Engineer: What is the target, and where does the binder sit on it?

Analyst: It is a Brachybacterium protein annotated as DNA mismatch repair protein MutT, possibly just one domain of it. The site is a largely hydrophobic stretch of strand and loop, bordered by glutamates and arginines. The structures and binding effects discussed here are all computed, not measured.

Engineer: The target sequence is: MTRETAAVPAPRRVRAVAVVVEDDQVLVIRRVKDARRYAVLPGGGVEHGESAETACLRELKEETGLIGTLLAPLIVDDASPDVRYFHVEAHGAPTLGGPEVERSHRDNVYSPSWIRLDDLPSVHLVPEDAHRAVRAAACRRDREL

The starting minibinder is: MEEYLKERGYSEEEQQAWYEFFKRMVKENDISTLMKFGEKIKKYYGEAIYDFFLYVLGEVLLQ

How do the two meet?

Analyst: From the binder's first helix, Ala17, Trp18 and Phe21 cover the target's Leu70 to Pro73 and Ile75, while Arg24 forms a salt bridge with target Glu53. From the second helix, Lys40, Ile41, Tyr44 and Tyr45 gather around target Leu71, with polar links to target His87 and Glu89.

Engineer: What does Glu13→Trp do to the binder?

Analyst: It is predicted to weaken binding. Glu13 rests against target Ile75, whereas the tryptophan variant has no reliable docked position. The indole may be too bulky for this spot.

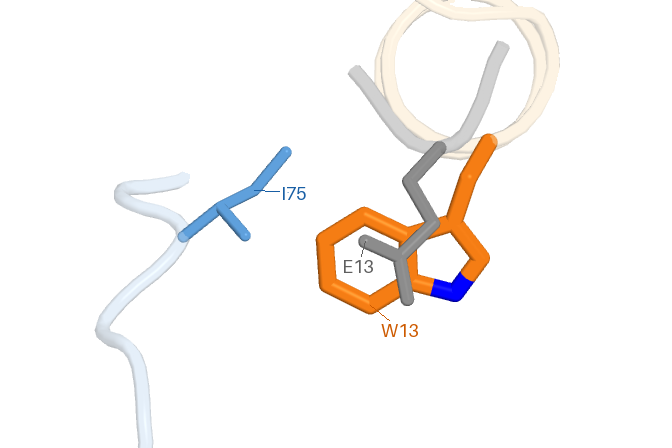
Glu13→Trp beside target Ile75, with the old side chain in gray, the new one in orange and target residues in blue. These views use one predicted model apiece and draw its polar contacts as dashes; the text follows the consensus of the predictions, so the two can differ.

Engineer: What about Phe21→Ile + Ile41→Leu?

Analyst: That variant ranks lower. Phe21 spans the target's Glu53, Leu70, Leu71, Ala72, Pro73 and Phe86, and Ile41 lies on target Leu71. With both changed, the binder cannot be placed with confidence. Losing the broad ring is a plausible cause, but the two mutations are not separated.

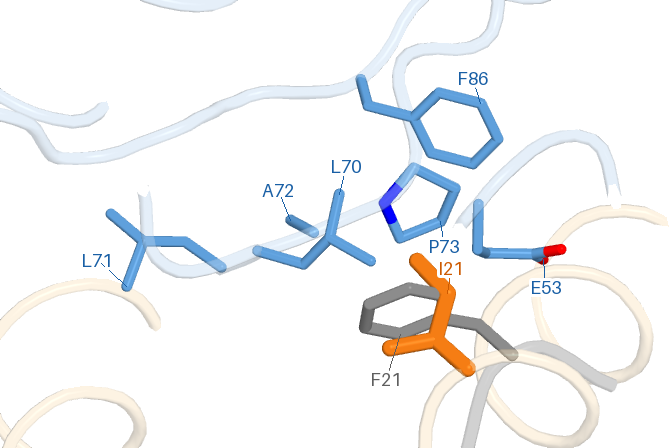
Phe21→Ile with target Glu53, Leu70 to Pro73 and Phe86.

Engineer: And Tyr44→Asn, in the second helix?

Analyst: Predicted affinity increases, and this becomes the current lead. The tyrosine hydrogen-bonds to target Glu22 and Glu89 and leans on Leu71, while asparagine only grazes target Leu71 and Arg140. Binder Arg24 also picks up target Ser51. The lost contacts do not explain a gain, though a smaller residue may let the helices settle better.

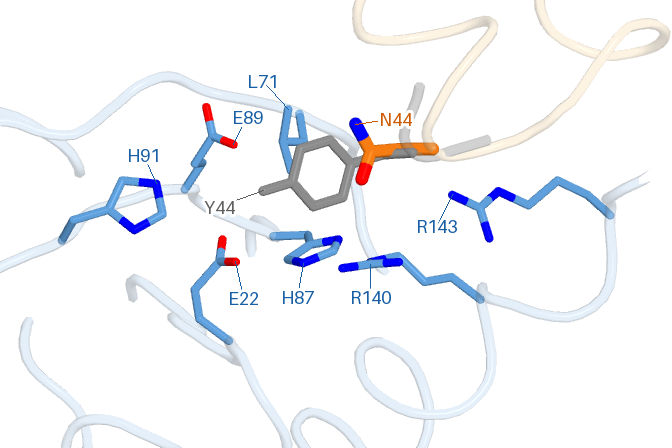
Tyr44→Asn amid target residues including Glu22, Leu71, Glu89 and Arg140.

Engineer: With Asn44 in place, how does Lys40→Phe fare?

Analyst: It is predicted to impair binding severely. Lys40 lays its chain on target Leu71 and pairs its charge with target Glu89. Phenylalanine leaves no dependable model of the complex, probably because it removes the salt bridge and puts a rigid, nonpolar ring beside an acid.

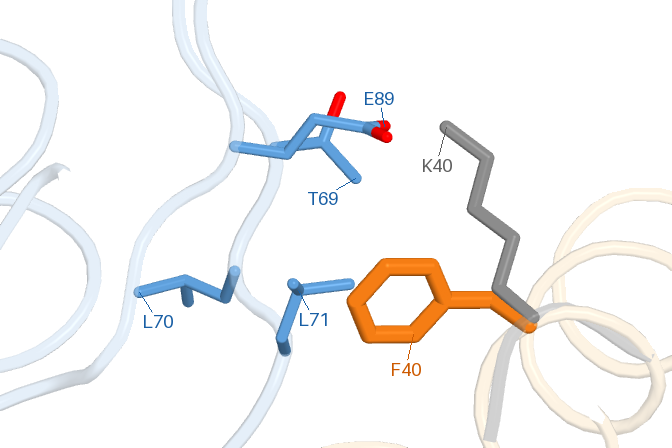
Lys40→Phe, laid onto the earlier design's pose, with target Thr69, Leu70, Leu71 and Glu89.

Engineer: What happens with Phe21→His + Phe37→Met?

Analyst: Predicted affinity decreases. Histidine keeps only target Leu70 and Pro73 from the patch that Phe21 covers. Phe37 brushes target Leu70 and Leu71, and methionine just Leu70. Binder Lys40 trades its Leu71 contact for a hydrogen bond to target Thr69, and Asn44 settles onto Leu71. The smaller, more polar ring at 21 may suit this greasy surface poorly, though either mutation could contribute.

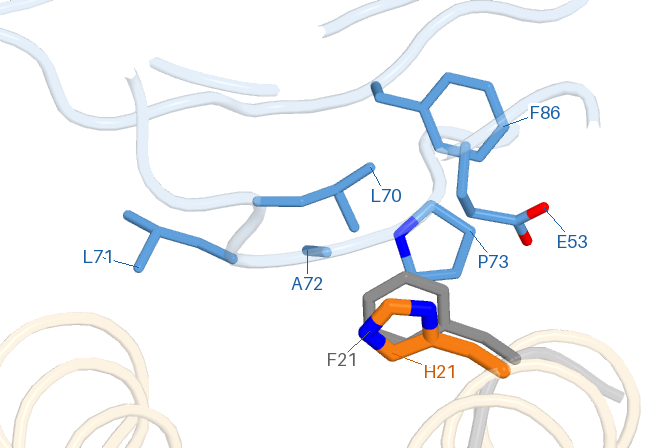
Phe21→His with target Glu53, Leu70 to Pro73 and Phe86.

Engineer: How about Glu28→His + Gly46→Asn?

Analyst: The pair ranks lower than the current lead. Glu28 lightly touches target Ser51, and histidine makes no lasting contact. Gly46, in a binder loop, has no steady partner, while asparagine skims target Arg143 and Glu144. Binder Tyr10 gains target Arg143 and Asn44 gains Leu71, so the contacts give no clear reason for the drop.

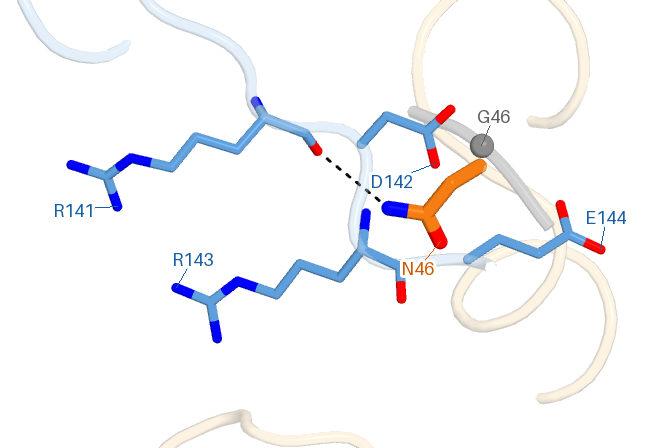
Gly46→Asn near target Arg141, Asp142, Arg143 and Glu144.

Engineer: What does Ala17→Met do?

Analyst: It is predicted to weaken binding sharply. Alanine's methyl group sits against target Ile75, and with methionine no convincing arrangement emerges. The helix probably lies too close to the target here to admit a long side chain.

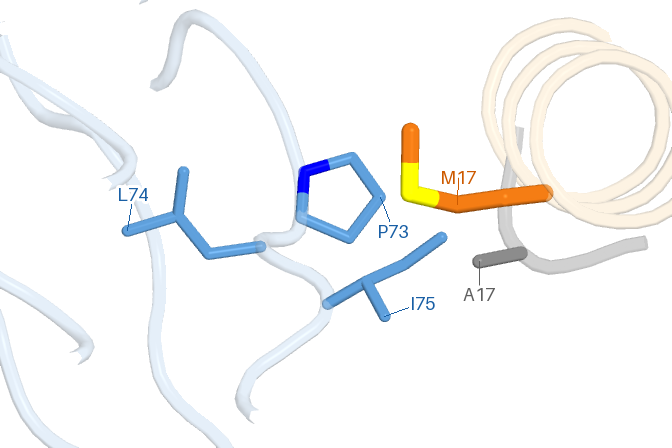
Ala17→Met with target Pro73, Leu74 and Ile75.

Engineer: And its neighbor, with Trp18→Tyr?

Analyst: That is predicted to impair binding. Both rings rest on target Ala72 and Pro73, and tyrosine adds a hydrogen bond to target Arg140. Tryptophan's larger nonpolar face may be worth more than a bond for which water competes.

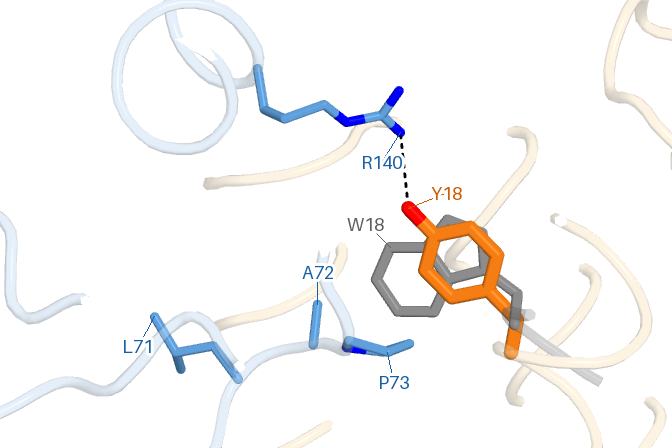
Trp18→Tyr with target Leu71, Ala72, Pro73 and Arg140.

Engineer: What comes of Glu13→Ile + Val26→Ile?

Analyst: The variant ranks higher, and both mutations are carried forward. Position 13 only grazes target Ile75 before and after, and position 26 has no persistent target contact either way. Isoleucine might be a better neighbor for Ile75 than a charged residue, but the contacts neither explain the gain nor show which mutation supplies it.

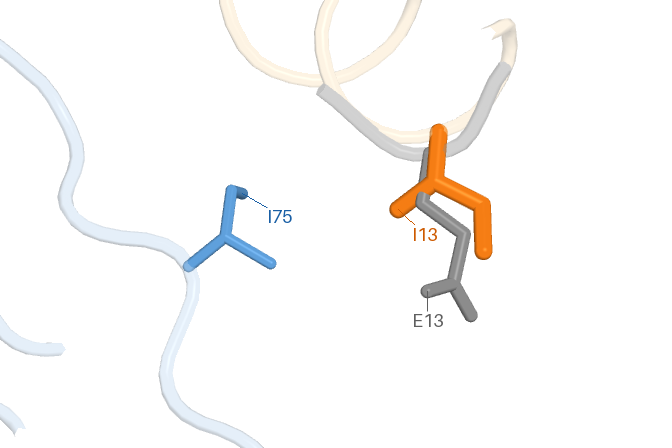
Glu13→Ile next to target Ile75.

Engineer: What about Phe37→Leu?

Analyst: It is predicted to strengthen binding and joins the current lead. Phenylalanine just reaches target Leu70, while leucine lightly meets both Thr69 and Leu70. In the other helix, binder Glu14 gains contact with target Ile75. These are small shifts, which may reflect a better seating of the binder as a whole.

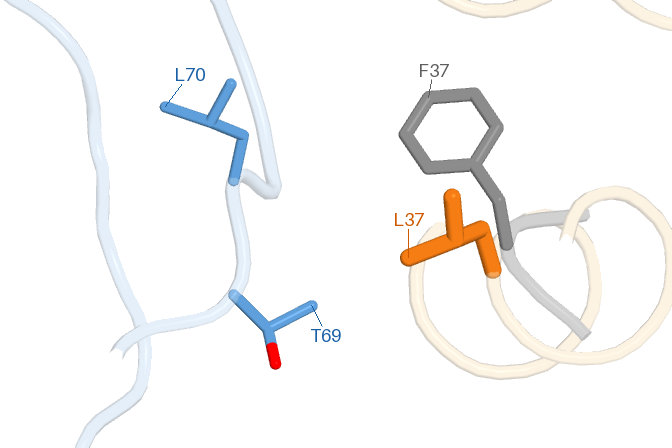
Phe37→Leu with target Thr69 and Leu70.

Engineer: Does Lys36→Glu change anything?

Analyst: Predicted affinity is essentially unchanged, so Lys36 stays. Neither side chain holds a contact with the target, which is probably why reversing the charge matters so little.

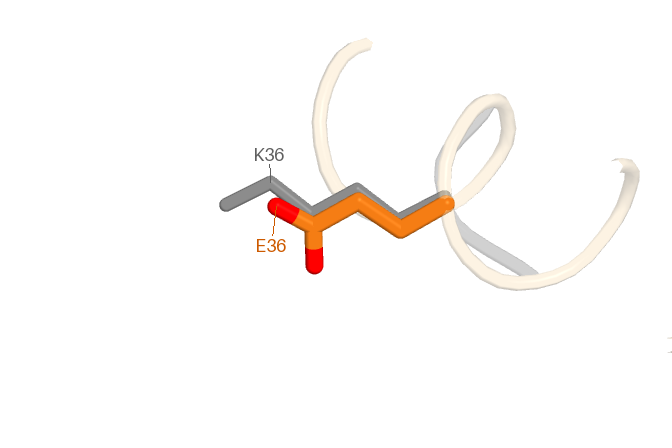
Lys36→Glu, with no target residue close enough to be drawn.

Engineer: And Arg24→Ser + Ser32→Glu?

Analyst: The variant ranks about level with the current lead and is not kept. Arg24 touches target Ser51 and forms the salt bridge with Glu53, whereas serine sits against Glu53 and hydrogen-bonds to it. Position 32 has no steady partner in either form, and binder Glu14 loses Ile75. The salt bridge appears dispensable, unless Glu32 is compensating.

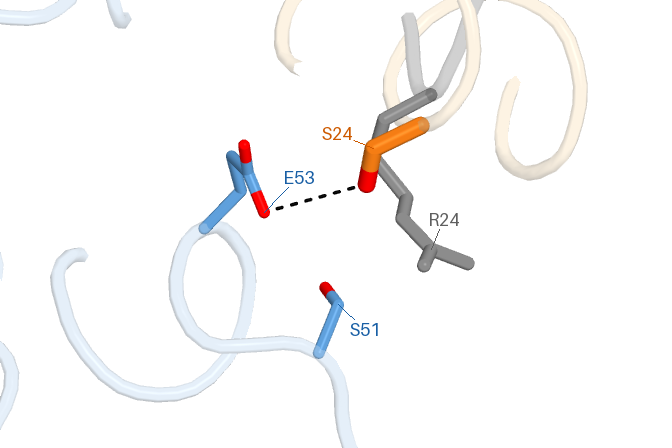
Arg24→Ser with target Ser51 and Glu53.

Engineer: How does Phe21→Met fare?

Analyst: Predicted affinity decreases. Methionine retains target Glu53, Leu70, Ala72 and Pro73 but gives up Leu71 and Phe86. Binder Trp18 picks up Leu71, yet Ala17 loses Ile75 and Glu28 loses a hydrogen bond to target Ser51. This mutation stands alone, and it suggests that a flexible hydrophobic chain fills the patch less well than the flat ring.

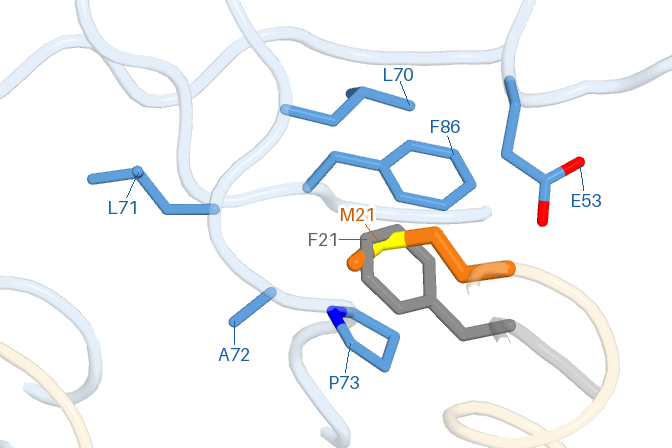
Phe21→Met with target Glu53, Leu70 to Pro73 and Phe86.

Engineer: What of Ala17→Glu + Phe21→Leu?

Analyst: That variant ranks far lower. In the current lead, Ala17 nestles against target Pro73 and Ile75 and Phe21 covers its usual patch, but the variant has no trustworthy docking. Pushing a charge into a tight nonpolar space and removing the ring could each be costly, and their shares cannot be told apart.

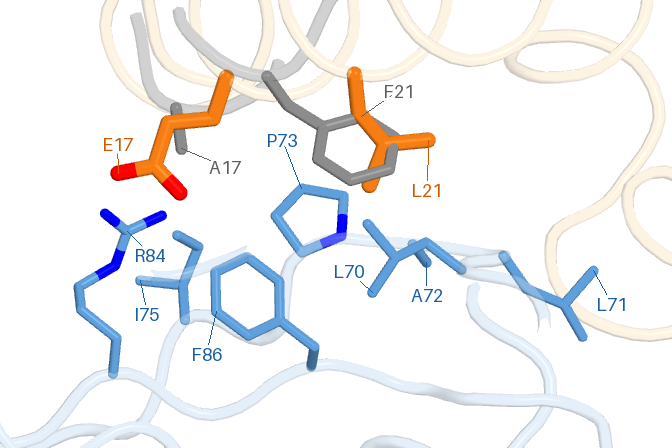
Ala17→Glu + Phe21→Leu with target Leu70 to Pro73, Ile75, Arg84 and Phe86.

Engineer: What does Asn44→His do?

Analyst: It leaves predicted binding about the same, and Asn44 remains. Asparagine skims the target's Leu71, His87, Arg140 and Arg141, while histidine rests more firmly on Leu71 alone. The position seems to accept either polar residue, both of them smaller than the original tyrosine.

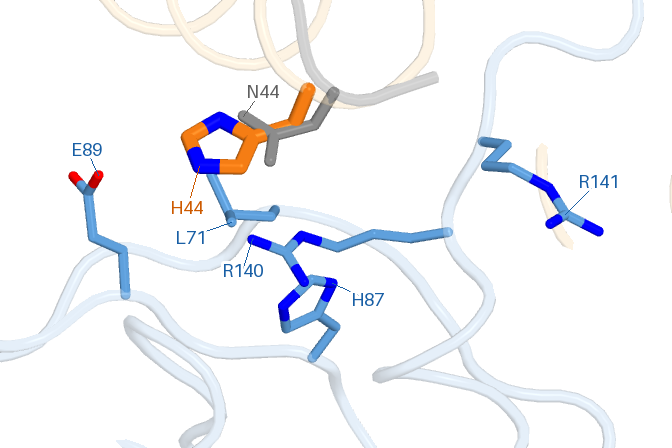
Asn44→His with target Leu71, His87, Glu89, Arg140 and Arg141.

Engineer: And Arg24→Thr?

Analyst: It is predicted to improve binding and becomes the current lead. Threonine gives up arginine's Ser51 contact and salt bridge, and simply packs against target Glu53. A short side chain may cost less to immobilize, with threonine's methyl offering packing that serine lacks. That is tentative, since the serine came with a second mutation.

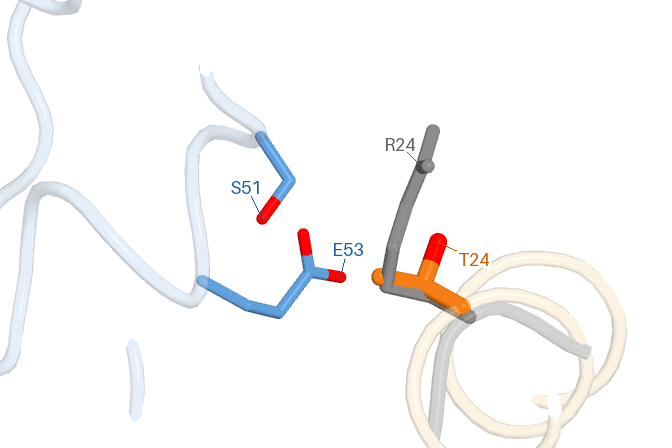
Arg24→Thr with target Ser51 and Glu53.

Engineer: Which design comes out best overall?

Analyst: The one carrying Glu13→Ile + Arg24→Thr + Val26→Ile + Phe37→Leu + Tyr44→Asn. It ranks far higher than the start, and its interface is modelled with confidence.

Its sequence is: MEEYLKERGYSEIEQQAWYEFFKTMIKENDISTLMKLGEKIKKNYGEAIYDFFLYVLGEVLLQ

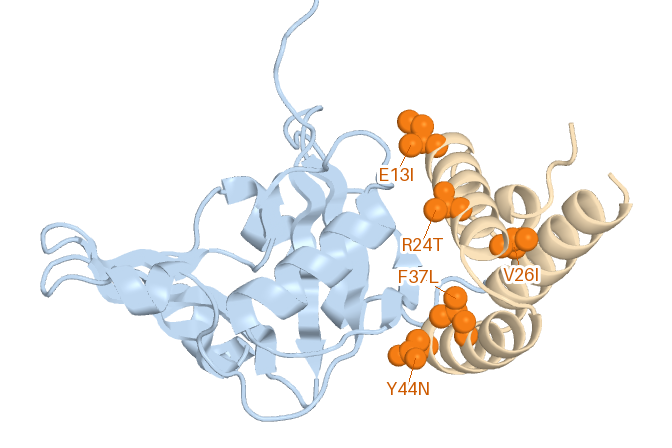
The whole final complex, with the target in pale blue, the binder in pale orange and the side chains that differ from the start as orange spheres.

Engineer: So what does this target want from a binder?

Analyst: The predictions favor a close hydrophobic fit over its Leu70 to Ile75 stretch. On the binder, that means a tiny Ala17 against Pro73 and Ile75, a broad Trp18 over Ala72 and Pro73, and an aromatic Phe21 reaching across to Phe86. Met25 and Ile41 complete the cover on target Leu70 and Leu71.

Around that core, binder Lys40 supplies a positive charge for target Glu89. Tyr45 hydrogen-bonds to target His87, and Glu28 to target Ser51 and Thr54, though neither is varied alone. At the edges, the predictions prefer more compact residues: threonine at 24, leucine at 37, and asparagine or histidine at 44.

They argue against tryptophan at 13, a long side chain at 17, a smaller ring at 18, replacing Phe21, or trading Lys40 for a nonpolar ring. They also give no reason to pursue polar bonds for their own sake, since the best design ranks higher without the original bonds from positions 24 and 44.